Antibody mutations against Sjogrens syndrome scleroderma autoantigen 1

Target, Sjogrens syndrome scleroderma autoantigen 1 from Nitrososphaerales archaeon: MAEVKKDKMGDAAKLIRKGAILLKEVCPKCGGLQVRYKNRSLCVNCDDLSDLVSIERVSLEGGVPASLGDIALDKIQRLSDALSKEEDVEKQASIARLILIYMEIIEKMKKA

Starting Fv (chains numbered sequentially; H: marks heavy, L: light, and target residues have no prefix): VH: EVQLVESGGGLVQPGGSLRLSCAASGFTVLFSAMHWVRQAPGKGLEWVASIKLALERTYYADSVKGRFTISADTSKNTAYLQMNSLRAEDTAVYYCARMSYDMKITYWGQGTLVTVSS VL: DIQMTQSPSSLSASVGDRVTITCRASQSISNYLAWYQQKPGKAPKLLIYSASSLASGVPSRFSGSRSGTDFTLTISSLQPEDFATYYCQQYYGYPYTFGQGTKVEIK

Predicted starting complex, target first:
Amino acid sequence: MAEVKKDKMGDAAKLIRKGAILLKEVCPKCGGLQVRYKNRSLCVNCDDLSDLVSIERVSLEGGVPASLGDIALDKIQRLSDALSKEEDVEKQASIARLILIYMEIIEKMKKA
Amino acid sequence: EVQLVESGGGLVQPGGSLRLSCAASGFTVLFSAMHWVRQAPGKGLEWVASIKLALERTYYADSVKGRFTISADTSKNTAYLQMNSLRAEDTAVYYCARMSYDMKITYWGQGTLVTVSS
Amino acid sequence: DIQMTQSPSSLSASVGDRVTITCRASQSISNYLAWYQQKPGKAPKLLIYSASSLASGVPSRFSGSRSGTDFTLTISSLQPEDFATYYCQQYYGYPYTFGQGTKVEIK
């Protein structure tokens, strides 16, 4: 399971709102959640995200203040619909892994 | 097909209590933001409460804090609004709504009337 | 709390008229503004989200725009089915708030 340290959740949520995409492969160093942002692969635990999220927050004129939790709720609903229609076993497994990642994000966000 | 069906409205005396239900189908309330919005007769829309069940978060309008409680039951896929210490100004049609954070998913029920009168 | 000031409170118009309704937010809400149509005895129906995006199944005569904290709903050529009350709603943050509404009546 991809891991997100408690003090990194806010920064991870900000990057997701800025368009970062969750990767299903965990960080090889710490097992942490990885994202792709502007063609860079980043680990939310190992990499320093503060400059990326600070610049985005300052420049975010019309941005959505939605939390990572809100995004995760929406993604789980959409992925569940996709899973119910998918018949390819490999694609089913990929969808299920993404759902599990988003469920873990929700558990972490309950305490944030 | 998504549906939201409110029930539980009726006539109640001031100081009384009433519980509204919003039965949902076509999606799970567990992974949704559910809202109650009310409209007094001849008046505009007023947001009342919201629940994000999986995040364990609830939100209330100042006018109802301490008197109303929003909740949900995943086994029945139903959201609730417990209304206590009702006042005449709580008289309204109460709508249940599902609204995603970006509003791309937005559904409303048909509403249930609550009348608070002596 | 974010107040939404909607104007006018009512207007009379004829079929074919161009109708403009405005909402002003008391602070920046970015583009997190929705427009609803409501007919008597019915639930609100979403017309516009994100200030200018047309909801599914809504006729193209409806449009929305934003200039700073000022938001506009335009009906380019009013149809008989458009006589209704219109509301704006901000969803930038809780508490969600609505404008007071604009009743569009037949002249």

All structures and binding changes here are a computational model's predictions, not measurements.

1. L:Y32 and L:Y92 both rest on P65. What follows from Y to F at position L:32 and Y to I at position L:92? Prediction: Binding is expected to stay about level, so the start remains the working design. Both replacements still meet P65, suggesting that this contact needs neither hydroxyl.

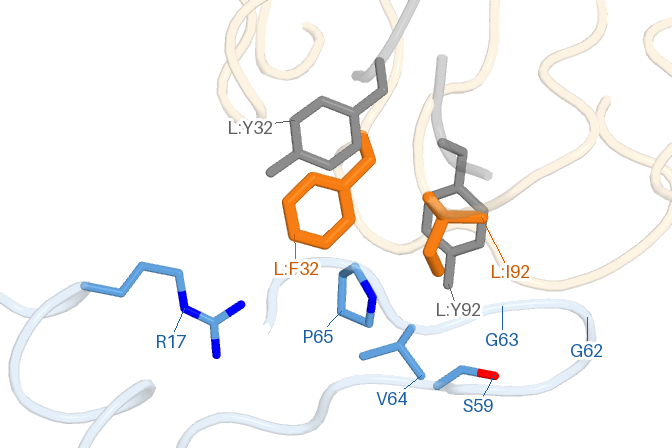
Y to F at L:32 and Y to I at L:92 (old gray, new orange), with target V64 and P65 (blue). Each close-up shows one of several predicted models, with close polar atoms joined by dashes; the description keeps to bonds found in a majority of the models.

2. H:E56 forms a salt bridge with K110, while H:I105 grazes D74 and R78. What about E to D at position H:56 and I to S at position H:105? Prediction: The variant comes out roughly even and is not kept. The shorter acid loses the bridge, but the pose shifts and L:Y92 hydrogen-bonds to the G63 backbone, perhaps compensating.

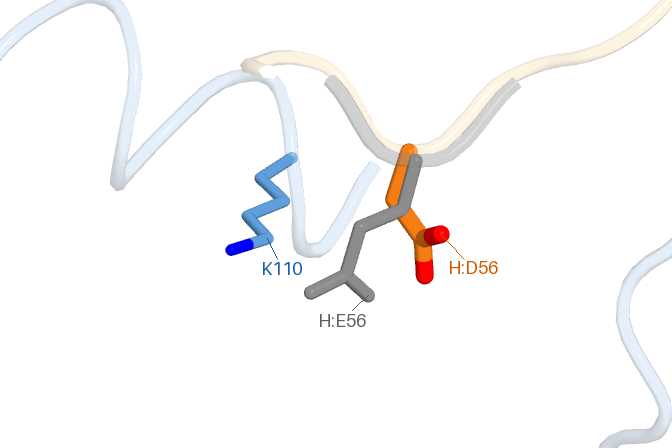
E to D at H:56 near K110, with the old binder overlaid on the new pose.

3. H:A54 lightly touches L73, I106 and K110, and L:Y32 lies against P65. How do A to M at position H:54 and Y to T at position L:32 fare? Prediction: They are computed to be unfavorable. Methionine contacts L73, M103 and I106, and threonine meets V64, but the binder shifts. Lost hydrogen bonds from H:T28 to Q77 and H:R57 to M109 may outweigh the gains.

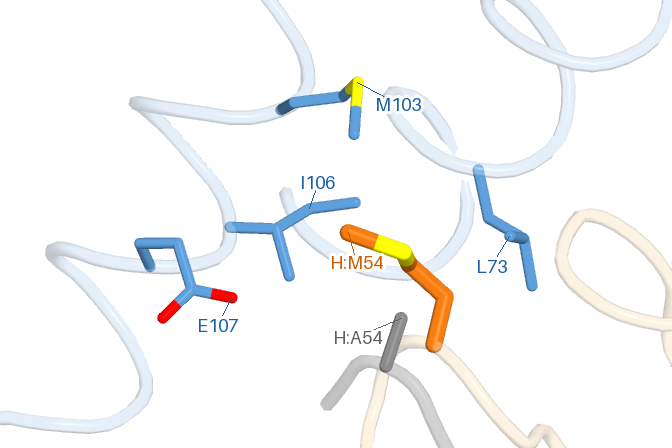
A to M at H:54, with L73, M103 and I106.

4. H:F31 sits against L73, I76, M103 and I106, its backbone bonded to Q77; H:I105 hardly reaches D74 and R78. What comes of F to Y at position H:31 and I to W at position H:105? Prediction: The pair is predicted to improve binding and enters the working design. Tyrosine keeps those contacts except M103, tryptophan lies against R78, and H:R98 gains a salt bridge with D74. An aromatic face plausibly suits arginine, though neither mutation is tested alone.

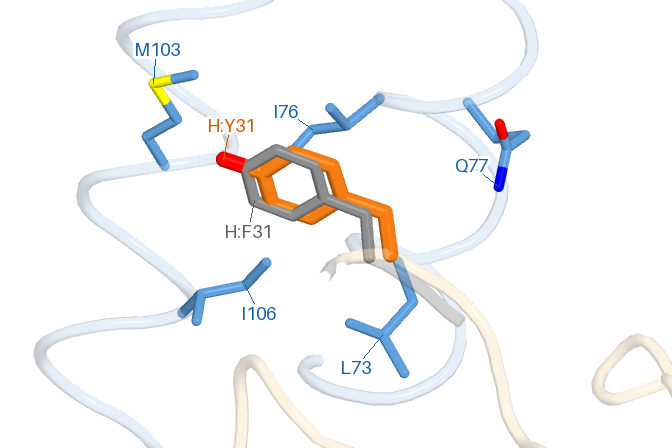
F to Y at H:31, with L73, I76, Q77 and I106.

5. H:F27 brushes Q77, and H:A54 now contacts I106. What happens with F to M at position H:27 and A to T at position H:54? Prediction: This variant is expected to hurt binding greatly. No reliable pose emerges, so contacts cannot explain why.

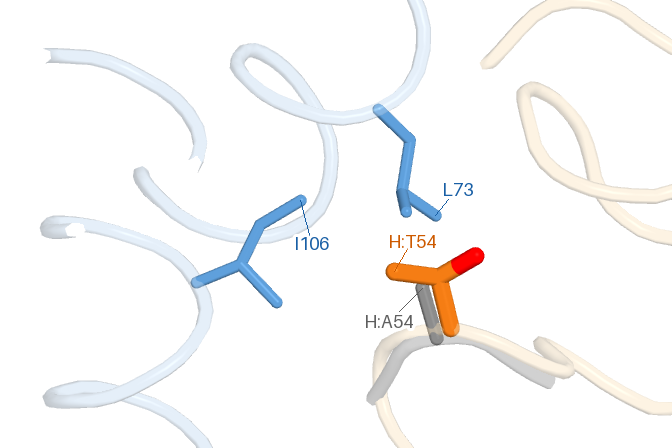
A to T at H:54 near L73 and I106, overlaid on the earlier pose.

6. H:K52 pairs with D70 and touches L73, while H:W105 leans on R78. What do K to R at position H:52 and W to R at position H:105 bring? Prediction: The variant comes out behind in the calculation. H:R52 bridges to E61 and D70, and H:R105 to D74, but H:R98 loses its D74 bridge. That loss and repulsion between H:R105 and R78 may be responsible.

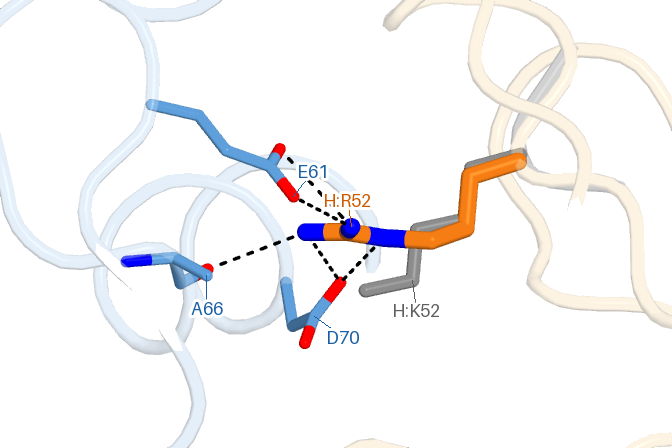
K to R at H:52 near E61, A66 and D70, with the old binder overlaid on the new pose.

7. The H:T28 backbone bonds to Q77, H:R98 pairs with D74, and L:Y92 skims V64. What of T to F at position H:28, R to Y at position H:98 and Y to R at position L:92? Prediction: Together they are computed to be favorable, and all are carried forward. H:F28 keeps the backbone bond and reaches S80, H:Y98 hydrogen-bonds to R78, and L:R92 meets G63, although H:S32 loses its bond to Q77. Added packing may help, but the credit cannot be divided.

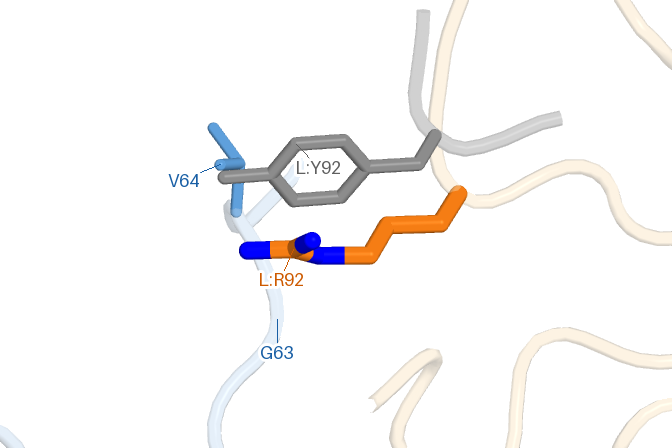
Y to R at L:92, with G63 and V64.

8. H:L55 nestles against G69 and L73; L:S28 and L:S30 skirt the stretch from E61 to G63. How about L to I at position H:55, S to R at position L:28 and S to Q at position L:30? Prediction: They are predicted to impair binding severely. Isoleucine contacts L73 and I106 but leaves G69, while L:R28 only grazes E61 and L:Q30 has no lasting contact. Branching near the backbone may fit poorly at H:55.

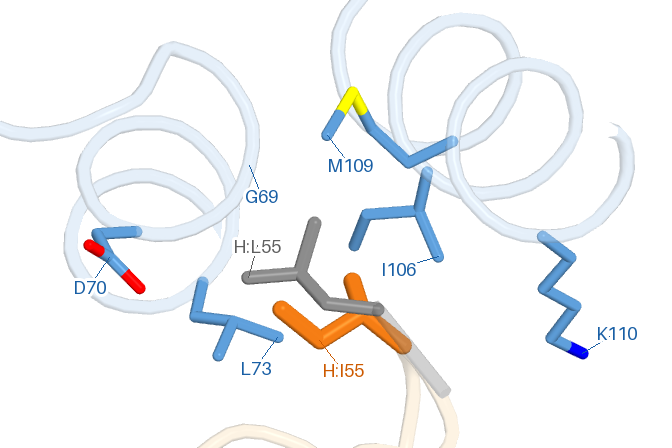
L to I at H:55, with G69, L73 and I106.

9. H:Y31 now contacts I76, Q77, M103 and I106, and H:Y98 bonds to R78. Where do Y to F at position H:31 and Y to S at position H:98 lead? Prediction: The mutations are expected to hurt. Phenylalanine retains only I76 and the backbone bond to Q77, and serine loses R78. Either loss could matter, despite new contacts between L:Y32 and V64.

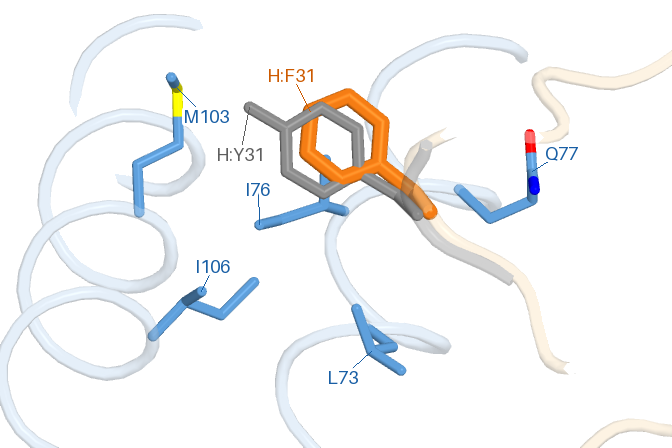
Y to F at H:31, with I76, Q77, M103 and I106.

10. H:Y31 covers the patch around I76, H:L55 meets G69 and L73, and L:Y32 now just brushes V64 and P65. What results from Y to F at position H:31, L to F at position H:55 and Y to F at position L:32? Prediction: The set is computed to be strongly unfavorable. Its placement is uncertain, so a poor fit for the ring at H:55 is only a guess.

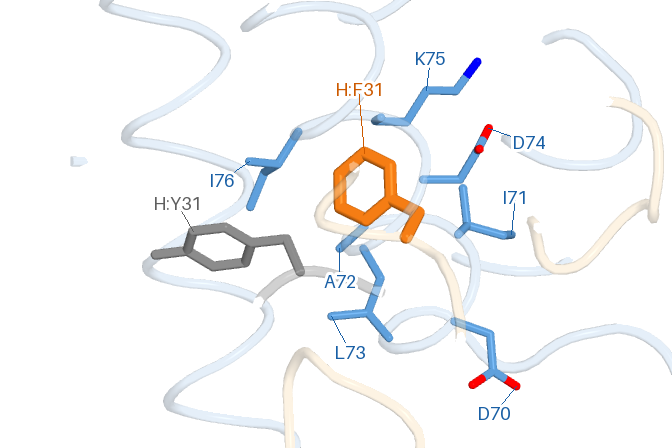
Y to F at H:31 near L73 and I76, overlaid on the earlier pose.

11. With H:L55 on G69 and L73, and H:W105 on R78, what follows L to H at position H:55 and W to Q at position H:105? Prediction: This variant comes out far behind in the model. No dependable pose is found; making both packing residues more polar may be the cost.

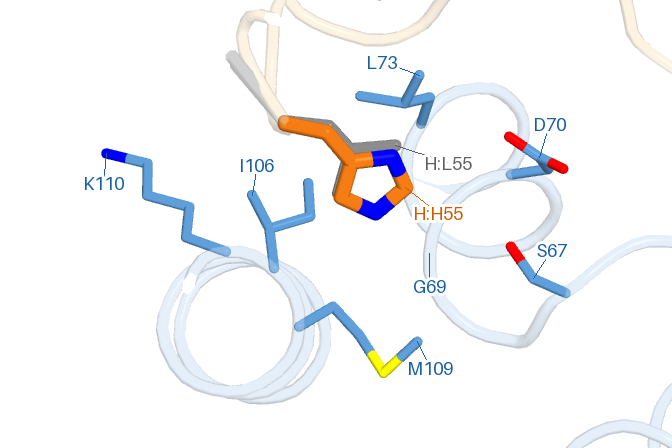
L to H at H:55 near G69 and L73, overlaid on the earlier pose.

12. H:L55 touches G69 and L73, H:R57 bonds to the M109 backbone, and H:Y101 lies along A66, I71 and D74. What about L to Y at position H:55, R to Q at position H:57 and Y to V at position H:101? Prediction: They are predicted to impair binding greatly. The model cannot place the binder reliably, possibly because several anchors change together.

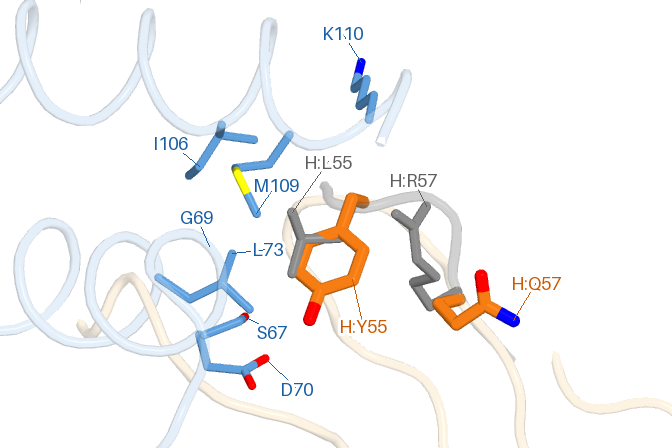
L to Y at H:55 and R to Q at H:57 near L73 and M109, overlaid on the earlier pose.

13. Given H:Y31 on the I76 patch and H:L55 on G69 and L73, how do Y to F at position H:31 and L to N at position H:55 fare? Prediction: They are expected to hurt badly. There is no trustworthy pose, but a polar amide seems a poor substitute for leucine on a nonpolar surface.

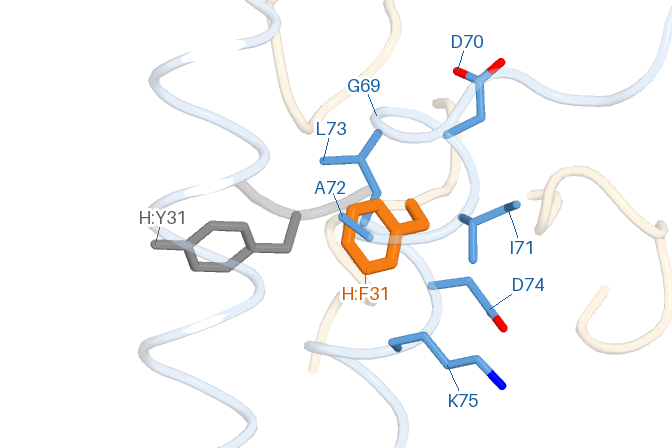
Y to F at H:31, with G69 and L73, overlaid on the earlier pose.

14. H:Y98 hydrogen-bonds to R78, and L:S30 grazes G62 and G63. What happens with Y to N at position H:98 and S to D at position L:30? Prediction: Computed binding is about unchanged, and the working design stands. Neither new residue holds a contact. The R78 bond therefore looks dispensable, which points tentatively to H:31 as the problem in variant 9.

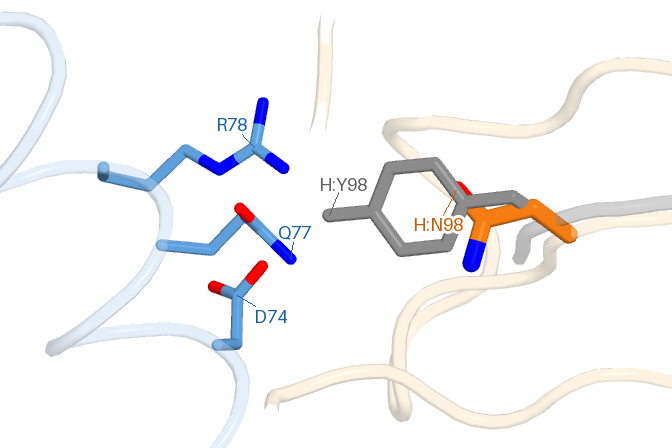
Y to N at H:98, with D74, Q77 and R78.

15. H:L55 rests on G69 and L73, H:R57 bonds to M109, and L:Y32 skims V64 and P65. What comes of L to N at position H:55, R to V at position H:57 and Y to F at position L:32? Prediction: The combination is computed to be very unfavorable. No credible pose is available to explain it, though the loss of H:L55 is again a suspect.

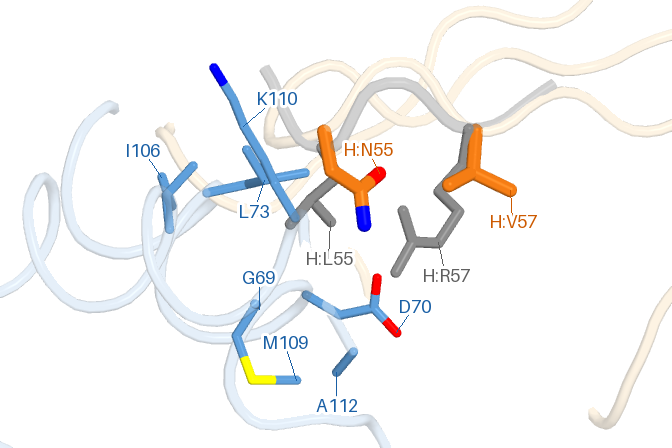
L to N at H:55 and R to V at H:57 near L73 and M109, overlaid on the earlier pose.

16. H:L53 has no lasting target contact, and L:Y32 hardly reaches V64 and P65. What do L to P at position H:53 and Y to W at position L:32 bring? Prediction: The variant comes out ahead in the calculation and becomes the working design. Tryptophan lies against P65 and A66, probably helped by its larger ring. Proline stays off the target but might shape its own loop, so either mutation could contribute.

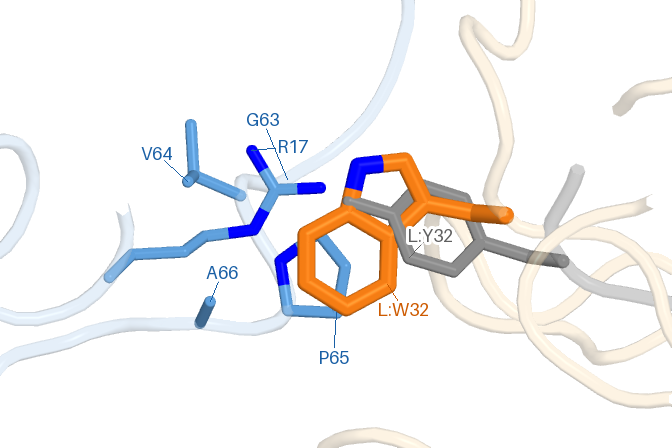
Y to W at L:32, with V64, P65 and A66.

The best design combines variants 4, 7 and 16 and comes out far ahead of the start in the prediction, with moderate confidence in its interface: VH: EVQLVESGGGLVQPGGSLRLSCAASGFFVLYSAMHWVRQAPGKGLEWVASIKPALERTYYADSVKGRFTISADTSKNTAYLQMNSLRAEDTAVYYCAYMSYDMKWTYWGQGTLVTVSS VL: DIQMTQSPSSLSASVGDRVTITCRASQSISNWLAWYQQKPGKAPKLLIYSASSLASGVPSRFSGSRSGTDFTLTISSLQPEDFATYYCQQYRGYPYTFGQGTKVEIK

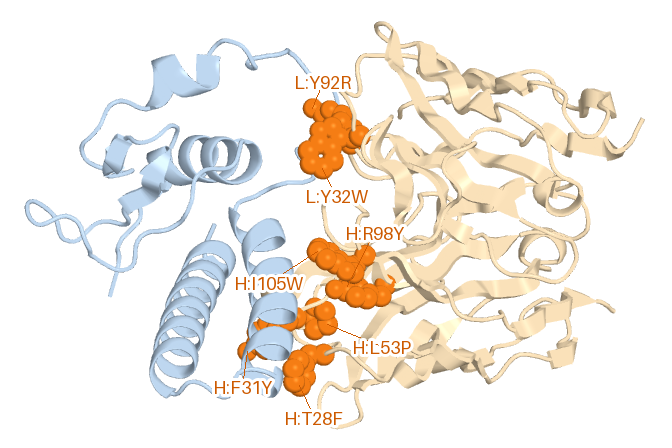
The final complex, with the target pale blue, the binder pale orange and side chains changed from the start as orange spheres.

What does this target want? The predictions favor nonpolar packing on the helical surface around L73, I76 and I106, supplied by leucine at H:55 and tyrosine at H:31. Around it they favor aromatic side chains: H:Y101 along A66, D70, I71 and D74, H:W105 against R78, and L:W32 on P65 and A66. Polar contacts complete the modelled interface, with H:K52 and H:E56 opposite the charges of D70 and K110, H:R57 bonded to the M109 backbone, and the backbones of H:F28 and H:Y31 bonded to Q77. H:98 appears more tolerant.

The predictions argue against a positive charge at H:105, larger residues at H:54 and, above all, replacing H:L55, since every variant that does so falls far behind. Because mutations always come in groups here, each of these preferences remains an inference.